The starting design is a nanobody of 121 residues, modeled against a phosphopantetheine-binding protein.

Target sequence: MTADRVRAIWCREFQRDDISVDDDFFALGGQSLVMVRIQGAYIEELGVEVPMDQMFLNPTVASISAYIESQAATTAP

Starting design: EVQLVESGGGLVQPGGSLRLSCAASGRTFSLYLVGWFRQAPGKGRELVASIFPGDDDTYYPDSVEGRFTISRDNAKRMVYLQMNSLRAEDTAVYYCAARLPIPGSPTPPYWGQGTQVTVSS

Backbone model:
């Protein structure tokens, strides 16, 4: 599931294993460097370029996962 | 609840400068994540500056890096966007947005109504 993959990225980049789908990136102590690293991981691992405005507006694992799912192609060849 | 009011927009020549202000109501303003967004006609909304809660870390996209500076005055509950070396492509309605990060309970952002910036000779 997209949320599980996003959560795994956050756990790696925050170096912790206790992140839930409702945790807020900025309340976890996320800073600009971590935000950029996670954006890069979304591109490399999920194939989705997530704009920084969307990361500002969708601050939880759950909410950004919904955004990422909405950007995935609706047709798979 | 926070209310935000932008000001300082206007018409400016290319290469000029403007300073936008965002006045906020509400308590604990220093704890808010604040960002400036812009929306040009026919385009989506774009984040152009953000100031992070706590340590006032900042973020700028490459399109404005070195030209725009976000700052905040917590005593006055103000956030500013200093825009230098303005270009025609900076023409947009500029909005400030603020969110209070709460562990385990995301809050939606509060938005101002916007201020027009026009860069034209």
């Amino acid at each position: 599931m997209t949320a599980d993959r996003v959560r795994a990225i956050w756990c790696r980049e925050f170096q912790r294993d206790d992140i839930s789908v409702d945790d807020d990136f900025f309340a976890l102590g996320g800073q600009s460097l971590v935000m950029v690293r996670i954006q890069g991981a979304y591109i490399e691992e999920l194939g989705v370029e997530v704009p920084m405005d969307q990361m500002f507006l969708n601050p939880t694992v759950a909410s950004i996962s919904a955004y990422i799912e909405s950007q995935a192609a609706t047709t798979a060849p | 609840e926070v209310q935000l009011v932008e000001s300082g927009g206007g018409l400016v020549q290319p290469g000029g400068s403007l300073r936008l202000s965002c006045a906020a109501s509400g308590r604990t303003f220093s704890l808010y994540l604040v960002g400036w967004f812009r929306q040009a006609p026919g385009k989506g909304r774009e984040l152009v500056a953000s100031i992070f809660p706590g340590d006032d870390d900042t973020y700028y996209p490459d399109s404005v890096e070195g030209r725009f500076t976000i700052s905040r005055d917590n005593a006055k509950r103000m956030v500013y966007l200093q825009m230098n070396s303005l270009r025609a492509e900076d023409t947009a309605v500029y909005y400030c947005a603020a969110r209070l990060p709460i562990p385990g309970s995301p809050t939606p952002p509060y938005w101002g109504q916007g201020t027009q910036v026009t860069v034209s000779s």

All structures and binding effects described here are inferred by computation, and none is measured. Residues are numbered sequentially along each chain, without an antibody numbering scheme.

The binder sits over a hydrophobic patch around target Phe26 and Phe56, both of which meet Leu33 of CDR1. In CDR2, Phe52 lies against target Phe26 and its neighbors, Asp57 hydrogen-bonds to target Ser32, and Tyr59 covers target Met35 and Met52. In CDR3, Arg99 forms a salt bridge with target Asp24, while Pro101 and Pro103 rest on target Ala27. The framework also takes part, with Phe37, Leu47 and Trp111 along the target stretch from Met52 to Leu57. Each trial is built on and compared with the best design so far, called the reference.

Trial 1 is p.Gly35Tyr/p.Asp57Glu. Binder Gly35 only grazes target Phe56, and Asp57 bonds to the backbone and side chain of target Ser32. When the pair is modeled, the complex is destabilized. The variant cannot be placed reliably, so its contacts are unknown. Either the bulky ring or the longer acid could be responsible, and neither is kept.

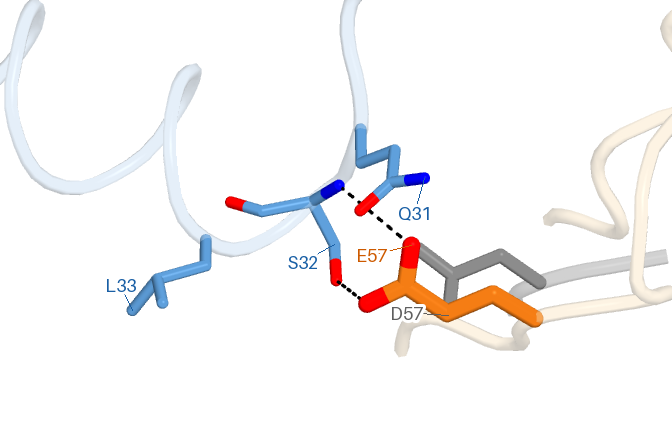
The p.Asp57Glu site, with the old side chain in gray, the new one in orange, and target Gln31, Ser32 and Leu33 in blue. Only one of the repeated predictions is pictured each time, with dashes for its possible hydrogen bonds; a bond that most other predictions lack is treated as absent in the text.

Trial 2, p.Leu33Tyr/p.Pro106Ser, changes the leucine against target Phe26 and Phe56 and a CDR3 proline against target Thr60. With these substitutions, the predicted complex seems more loosely bound, and the reference stands. No dependable binding geometry emerges. Tyrosine may crowd the aromatic patch, or serine may loosen the loop, but the trial cannot separate the two.

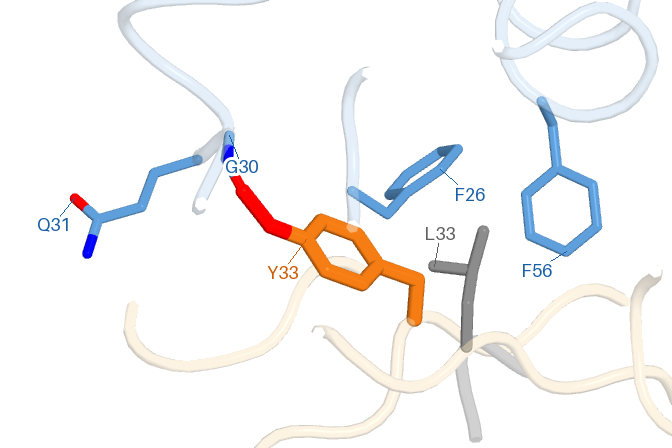
Binder p.Leu33Tyr beside target Phe26, Gly30, Gln31 and Phe56.

Trial 3 is p.Arg99Trp. The arginine pairs with target Asp24 and lies along target Phe56 and Pro59. The substitution is predicted to render the binder less potent, and it is dropped. Where the variant sits is uncertain. Tryptophan offers ample surface for packing but no positive charge, so loss of the salt bridge is a likely cost.

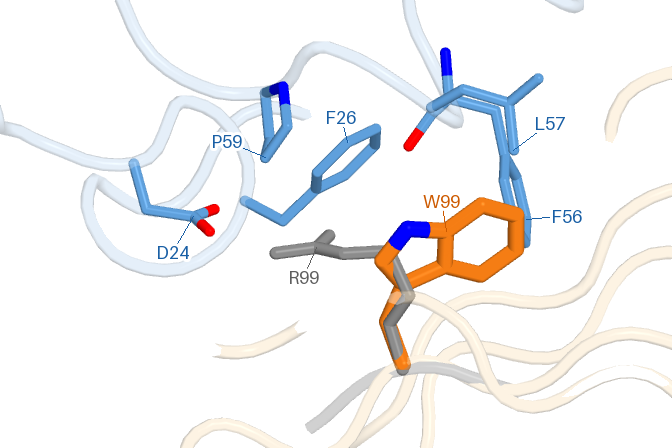
The p.Arg99Trp variant laid onto the reference pose, near target Asp24, Phe56 and Pro59.

Trial 4, p.Gly104Pro, alters a CDR3 glycine that brushes the acidic run of target Asp22, Asp23 and Asp24. Calculations indicate that it disfavors complex formation, so glycine stays. The proline makes no lasting target contact, and binder Ala97 loses its contact with target Phe56. Proline restricts the backbone and lacks an amide hydrogen, which may force the loop into a less suitable shape.

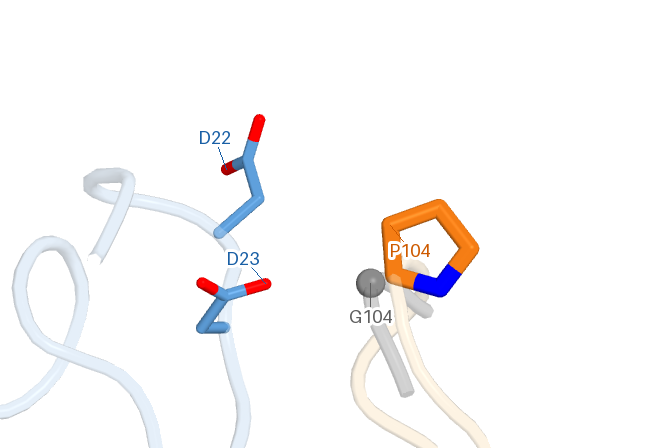
Binder p.Gly104Pro near target Asp22 and Asp23.

Trial 5 replaces the same lightly touching glycine through p.Gly104Ala. In silico, affinity is on par with the reference, which is retained. Alanine skims the same aspartates. There appears to be room for a small side chain, suggesting that proline's difficulty lies in its effect on the backbone.

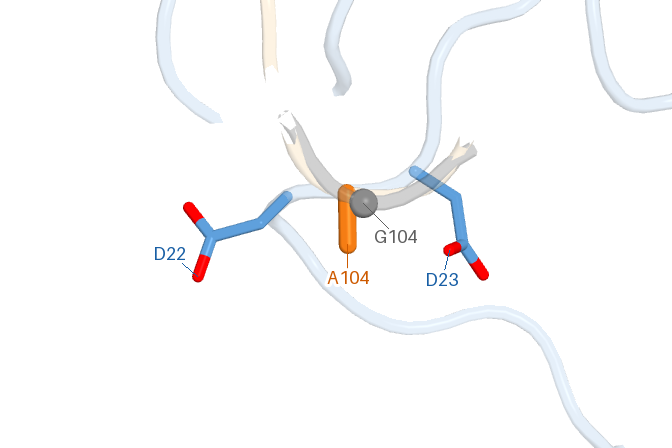
Binder p.Gly104Ala near target Asp22 and Asp23.

Trial 6 is p.Pro103Met, at a CDR3 proline that rests on target Ala27. Given this substitution, predicted binding rises, and the variant becomes the reference. Met103 keeps the contact with Ala27 and also reaches target Asp23 and Leu28. Its long, flexible side chain probably covers surface that the compact proline ring cannot reach. In this design, neighboring Gly104 also forms a backbone hydrogen bond with target Asp22.

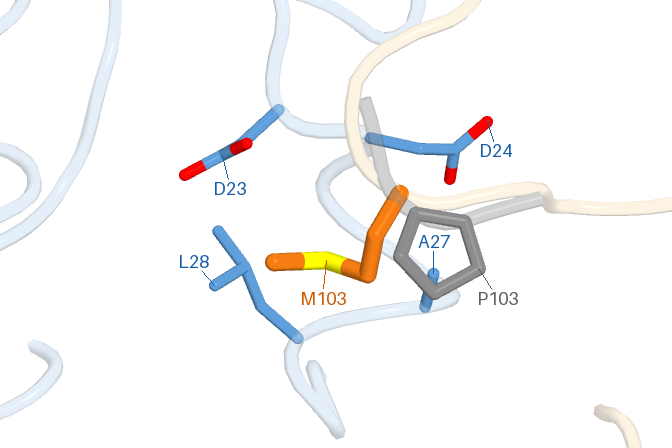
Binder p.Pro103Met with target Asp23, Asp24, Ala27 and Leu28.

Trial 7, p.Arg99Met, returns to the arginine that pairs with target Asp24. When it is modeled, the complex is strongly destabilized, and arginine is kept. No trustworthy arrangement is found. Methionine resembles the long nonpolar stem of arginine without its charged tip. Together with the tryptophan result, this suggests that hydrophobic bulk cannot stand in for the salt bridge.

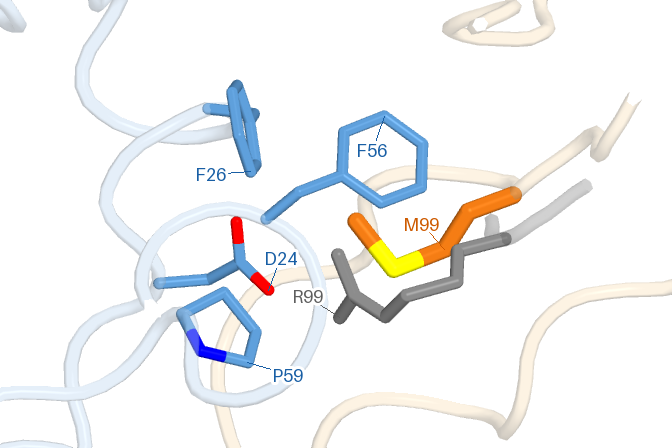
Binder p.Arg99Met with target Asp24, Phe26, Phe56 and Pro59.

Trial 8 is p.Gly104Glu/p.Ser105Ala. Binder Gly104 bonds backbone to backbone with target Asp22, which Ser105 touches only lightly. The modeled complex seems about as tightly bound as before, and the pair is not adopted. Glu104 preserves the backbone bond but brings a negative charge close to target Asp23. Any repulsion seems to be small or offset, perhaps because the flexible side chain can turn toward solvent.

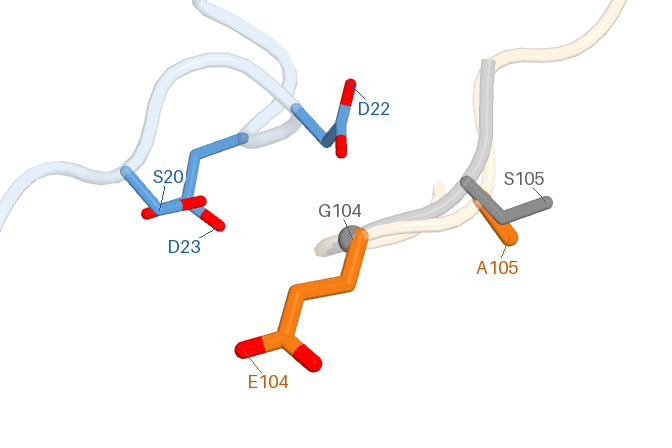
Binder p.Gly104Glu/p.Ser105Ala beside target Ser20, Asp22 and Asp23.

Trial 9 is p.Leu33Ile/p.Phe52Trp. Binder Leu33 meets target Phe26 and Phe56, while Phe52 covers target Phe26, Gly30, Gln31, Ser32 and Met35. The pair renders the binder less potent in the prediction and is discarded. Both new residues keep the old partners, and Trp52 even adds a hydrogen bond to the backbone of target Gly30. The contacts do not explain the decline, a reminder that an extra bond need not mean a better fit.

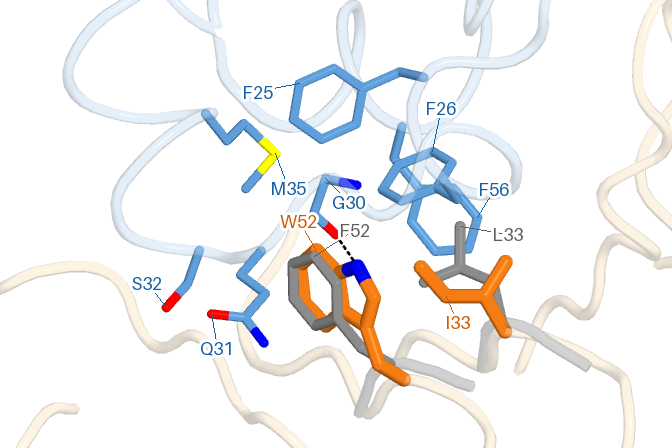
Binder p.Leu33Ile/p.Phe52Trp among target Phe26, Gly30, Met35 and Phe56.

Trial 10 is p.Ile102Arg/p.Pro106Gln. In the reference, Ile102 grazes target Asp24 and Ala27, and Pro106 now only skims target Thr60. Calculations indicate that the pair favors complex formation, and both substitutions are carried forward. Gln106 lies against target Pro59 and hydrogen-bonds to target Ser63, and binder Ser105 gains a backbone bond with target Asp22. Arg102 remains peripheral, though its charge may suit the acidic surroundings. Either substitution, or both, could account for the gain.

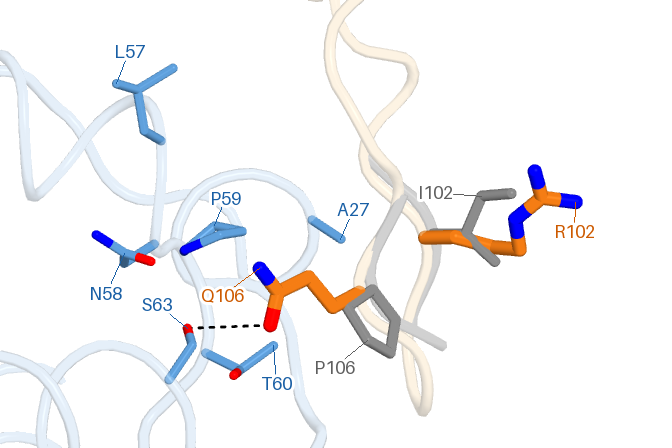
Binder p.Ile102Arg/p.Pro106Gln with target Ala27, Pro59, Thr60 and Ser63.

Trial 11, p.Gly35Val/p.Gln106Thr, changes the glycine near target Phe56 and the glutamine that reaches target Pro59 and Ser63. Computed affinity declines relative to the reference, which stands. Val35 and binder Pro109 both gain contact with Phe56. However, Thr106 merely brushes target Thr60, and binder Gly104 loses a backbone hydrogen bond to target Asp23. Threonine is probably too short to reach Ser63, and the losses along CDR3 may outweigh the added packing.

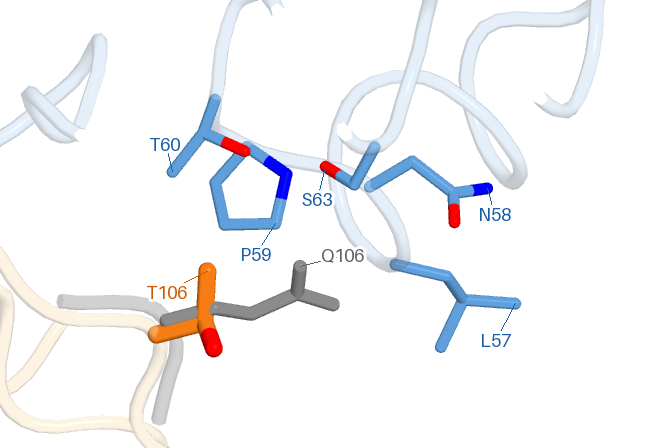
Binder p.Gln106Thr near target Pro59, Thr60 and Ser63.

Trial 12 is p.Leu33Tyr/p.Asp57Glu, replacing the leucine on target Phe26 and Phe56 and the aspartate bonded to target Ser32. Predicted binding drops sharply, and the reference is unchanged. The variant has no well-defined placement. Each substitution has now appeared in two unfavorable pairs, which casts suspicion on both, although neither has been isolated.

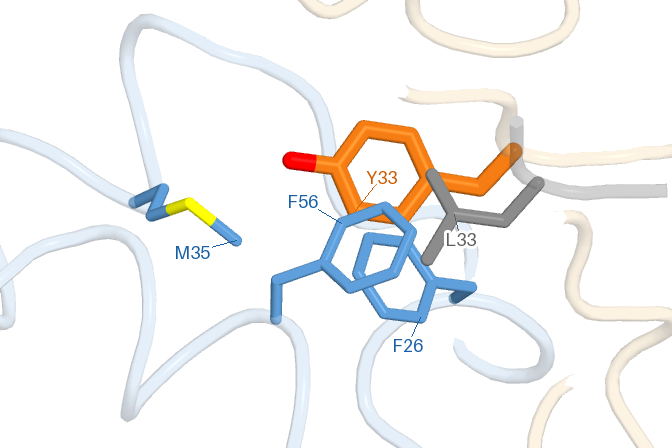
Binder p.Leu33Tyr beside target Phe26, Met35 and Phe56.

Trial 13 is p.Gly35Leu/p.Ser105Arg. Binder Gly35 scarcely reaches target Phe56, and Ser105 shares a backbone hydrogen bond with target Asp22. When the pair is modeled, the complex is stabilized, and this becomes the reference. Arg105 keeps the backbone bond and adds positive charge near the acidic run, though no salt bridge is seen. Leu35 settles against Phe56, plausibly filling space that glycine leaves empty.

The surrounding contacts shift as well. Binder Leu47 and Phe52 now meet target Phe56, and Pro53 meets target Phe26. In exchange, binder Phe37 leaves target Asp53 and Phe56, and Leu47 leaves target Met52. The benefit may come from this repacking, from the charge, or from both.

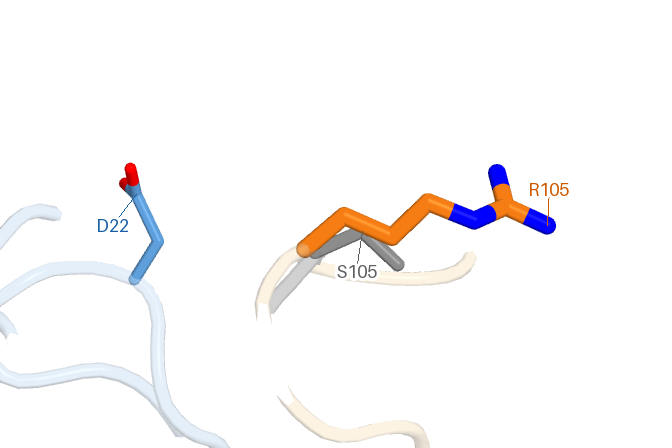
Binder p.Ser105Arg next to target Asp22.

Trial 14, p.Asp57Tyr, replaces the aspartate that nestles against target Ser32 and bonds to its backbone and hydroxyl. The predicted complex seems far more loosely bound, so aspartate stays. The new contacts cannot be assigned. A short carboxylate can accept hydrogen bonds from neighboring donors at once, a geometry that a large phenol ring is unlikely to reproduce.

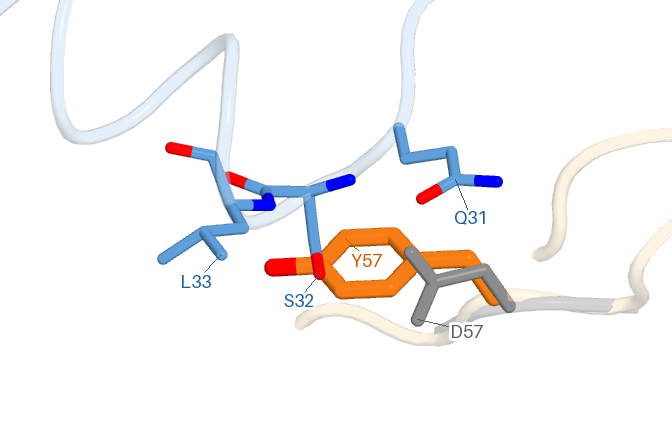
The p.Asp57Tyr variant laid onto the reference pose, near target Gln31, Ser32 and Leu33.

Trial 15 is p.Asp57His, at the same partner of target Ser32. It is predicted to render the binder much less potent and is set aside. Again the model settles on no reliable orientation. Histidine is smaller than tyrosine and can form hydrogen bonds, so polarity alone seems insufficient without the shape or charge of aspartate.

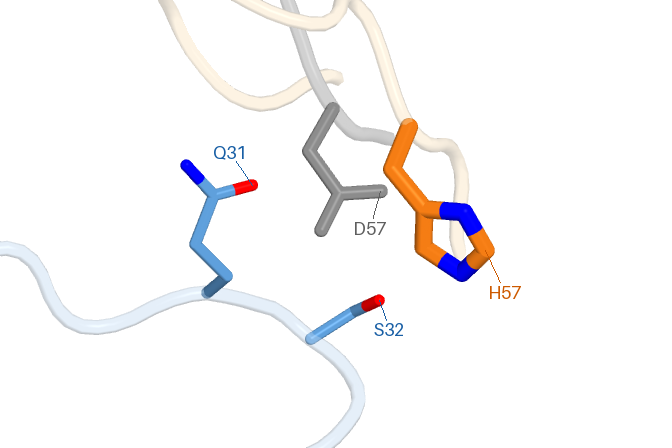
Binder p.Asp57His beside target Gln31 and Ser32.

Trial 16 is p.Phe52Trp/p.Arg99Met. Binder Phe52 now spans target Phe26, Gly30, Gln31, Ser32 and Phe56, while Arg99 pairs with target Asp24 and touches Pro59. Calculations indicate that the pair strongly disfavors complex formation, and neither is kept. The structure is too uncertain to interpret. Since p.Arg99Met alone carries a large predicted penalty in trial 7, it may suffice to explain this one, leaving the share of tryptophan unknown.

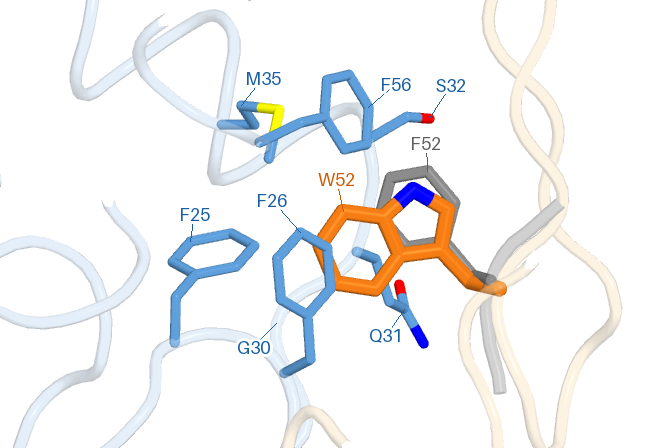
Binder p.Phe52Trp, with the variant laid onto the reference pose, among target Phe26, Gly30, Gln31, Ser32 and Phe56.

Trial 17, p.Phe52Glu/p.Gly104Ser, changes the ring against target Phe26 and Phe56 and the glycine whose backbone bonds to target Asp22 and Asp23. In silico, affinity falls far below the reference, which is retained. No credible complex is obtained. Position 104 accepts alanine in an earlier design, so the likelier cause is Glu52, which would put a charge against aromatic rings where it is costly to bury.

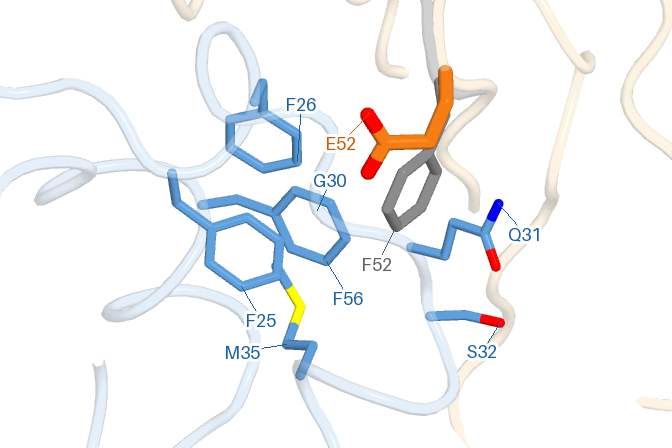
Binder p.Phe52Glu, with the variant laid onto the reference pose, among target Phe26, Gly30, Gln31, Ser32 and Phe56.

Trial 18 is p.Leu35Ile/p.Asp57Asn, at the leucine on target Phe56 and the aspartate bonded to target Ser32. Given this pair, predicted binding drops steeply, and the reference stands. Ile35 has no stable target contact, Asn57 loses the Ser32 bonds and only grazes target Gln31, and binder Leu47 parts from target Asp53. Both substitutions look conservative, but isoleucine branches closer to the backbone, and asparagine removes a charge and trades an acceptor for a donor. Either difference could matter at a closely fitted site.

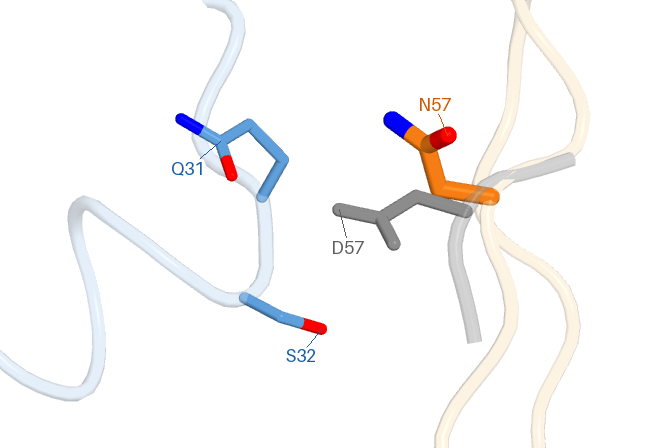
Binder p.Asp57Asn beside target Gln31 and Ser32.

The best design overall is the one from trial 13. It carries p.Gly35Leu/p.Ile102Arg/p.Pro103Met/p.Ser105Arg/p.Pro106Gln and is predicted to bind far better than the start.

Final design: EVQLVESGGGLVQPGGSLRLSCAASGRTFSLYLVLWFRQAPGKGRELVASIFPGDDDTYYPDSVEGRFTISRDNAKRMVYLQMNSLRAEDTAVYYCAARLPRMGRQTPPYWGQGTQVTVSS

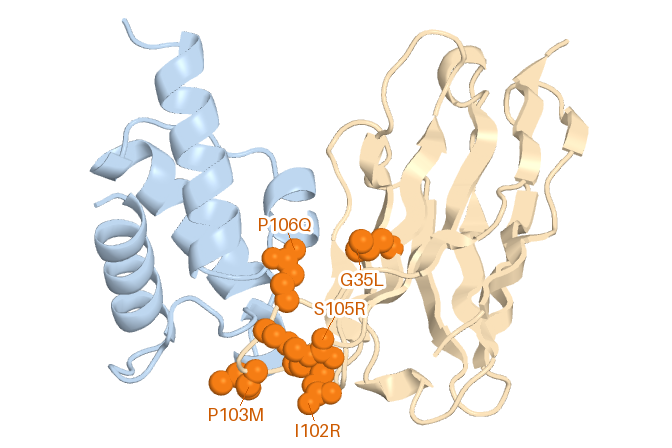
The whole final complex, with the target in pale blue, the binder in pale orange, and side chains that differ from the start as orange spheres.

Against this target, the predictions favor a close hydrophobic cover over target Phe26 and Phe56, supplied by binder Leu33, Leu35 and Phe52, and flanked by polar anchors: Asp57 for target Ser32 and Arg99 for target Asp24. In CDR3 they favor a long, flexible hydrophobic residue at 103, where methionine is the only gain traced to a single substitution. They also favor a loop whose backbone at 104 and 105 can bond to target Asp22. Gln106, which reaches target Ser63, and the arginines at 102 and 105 are supported only as members of pairs, as is Leu35.

The predictions argue against replacing either anchor or placing proline at 104. With less certainty, because the evidence comes from paired substitutions, they also disfavor tyrosine or beta-branched residues at binder positions 33 and 35, a larger ring or an acid at 52, and a short polar side chain at 106.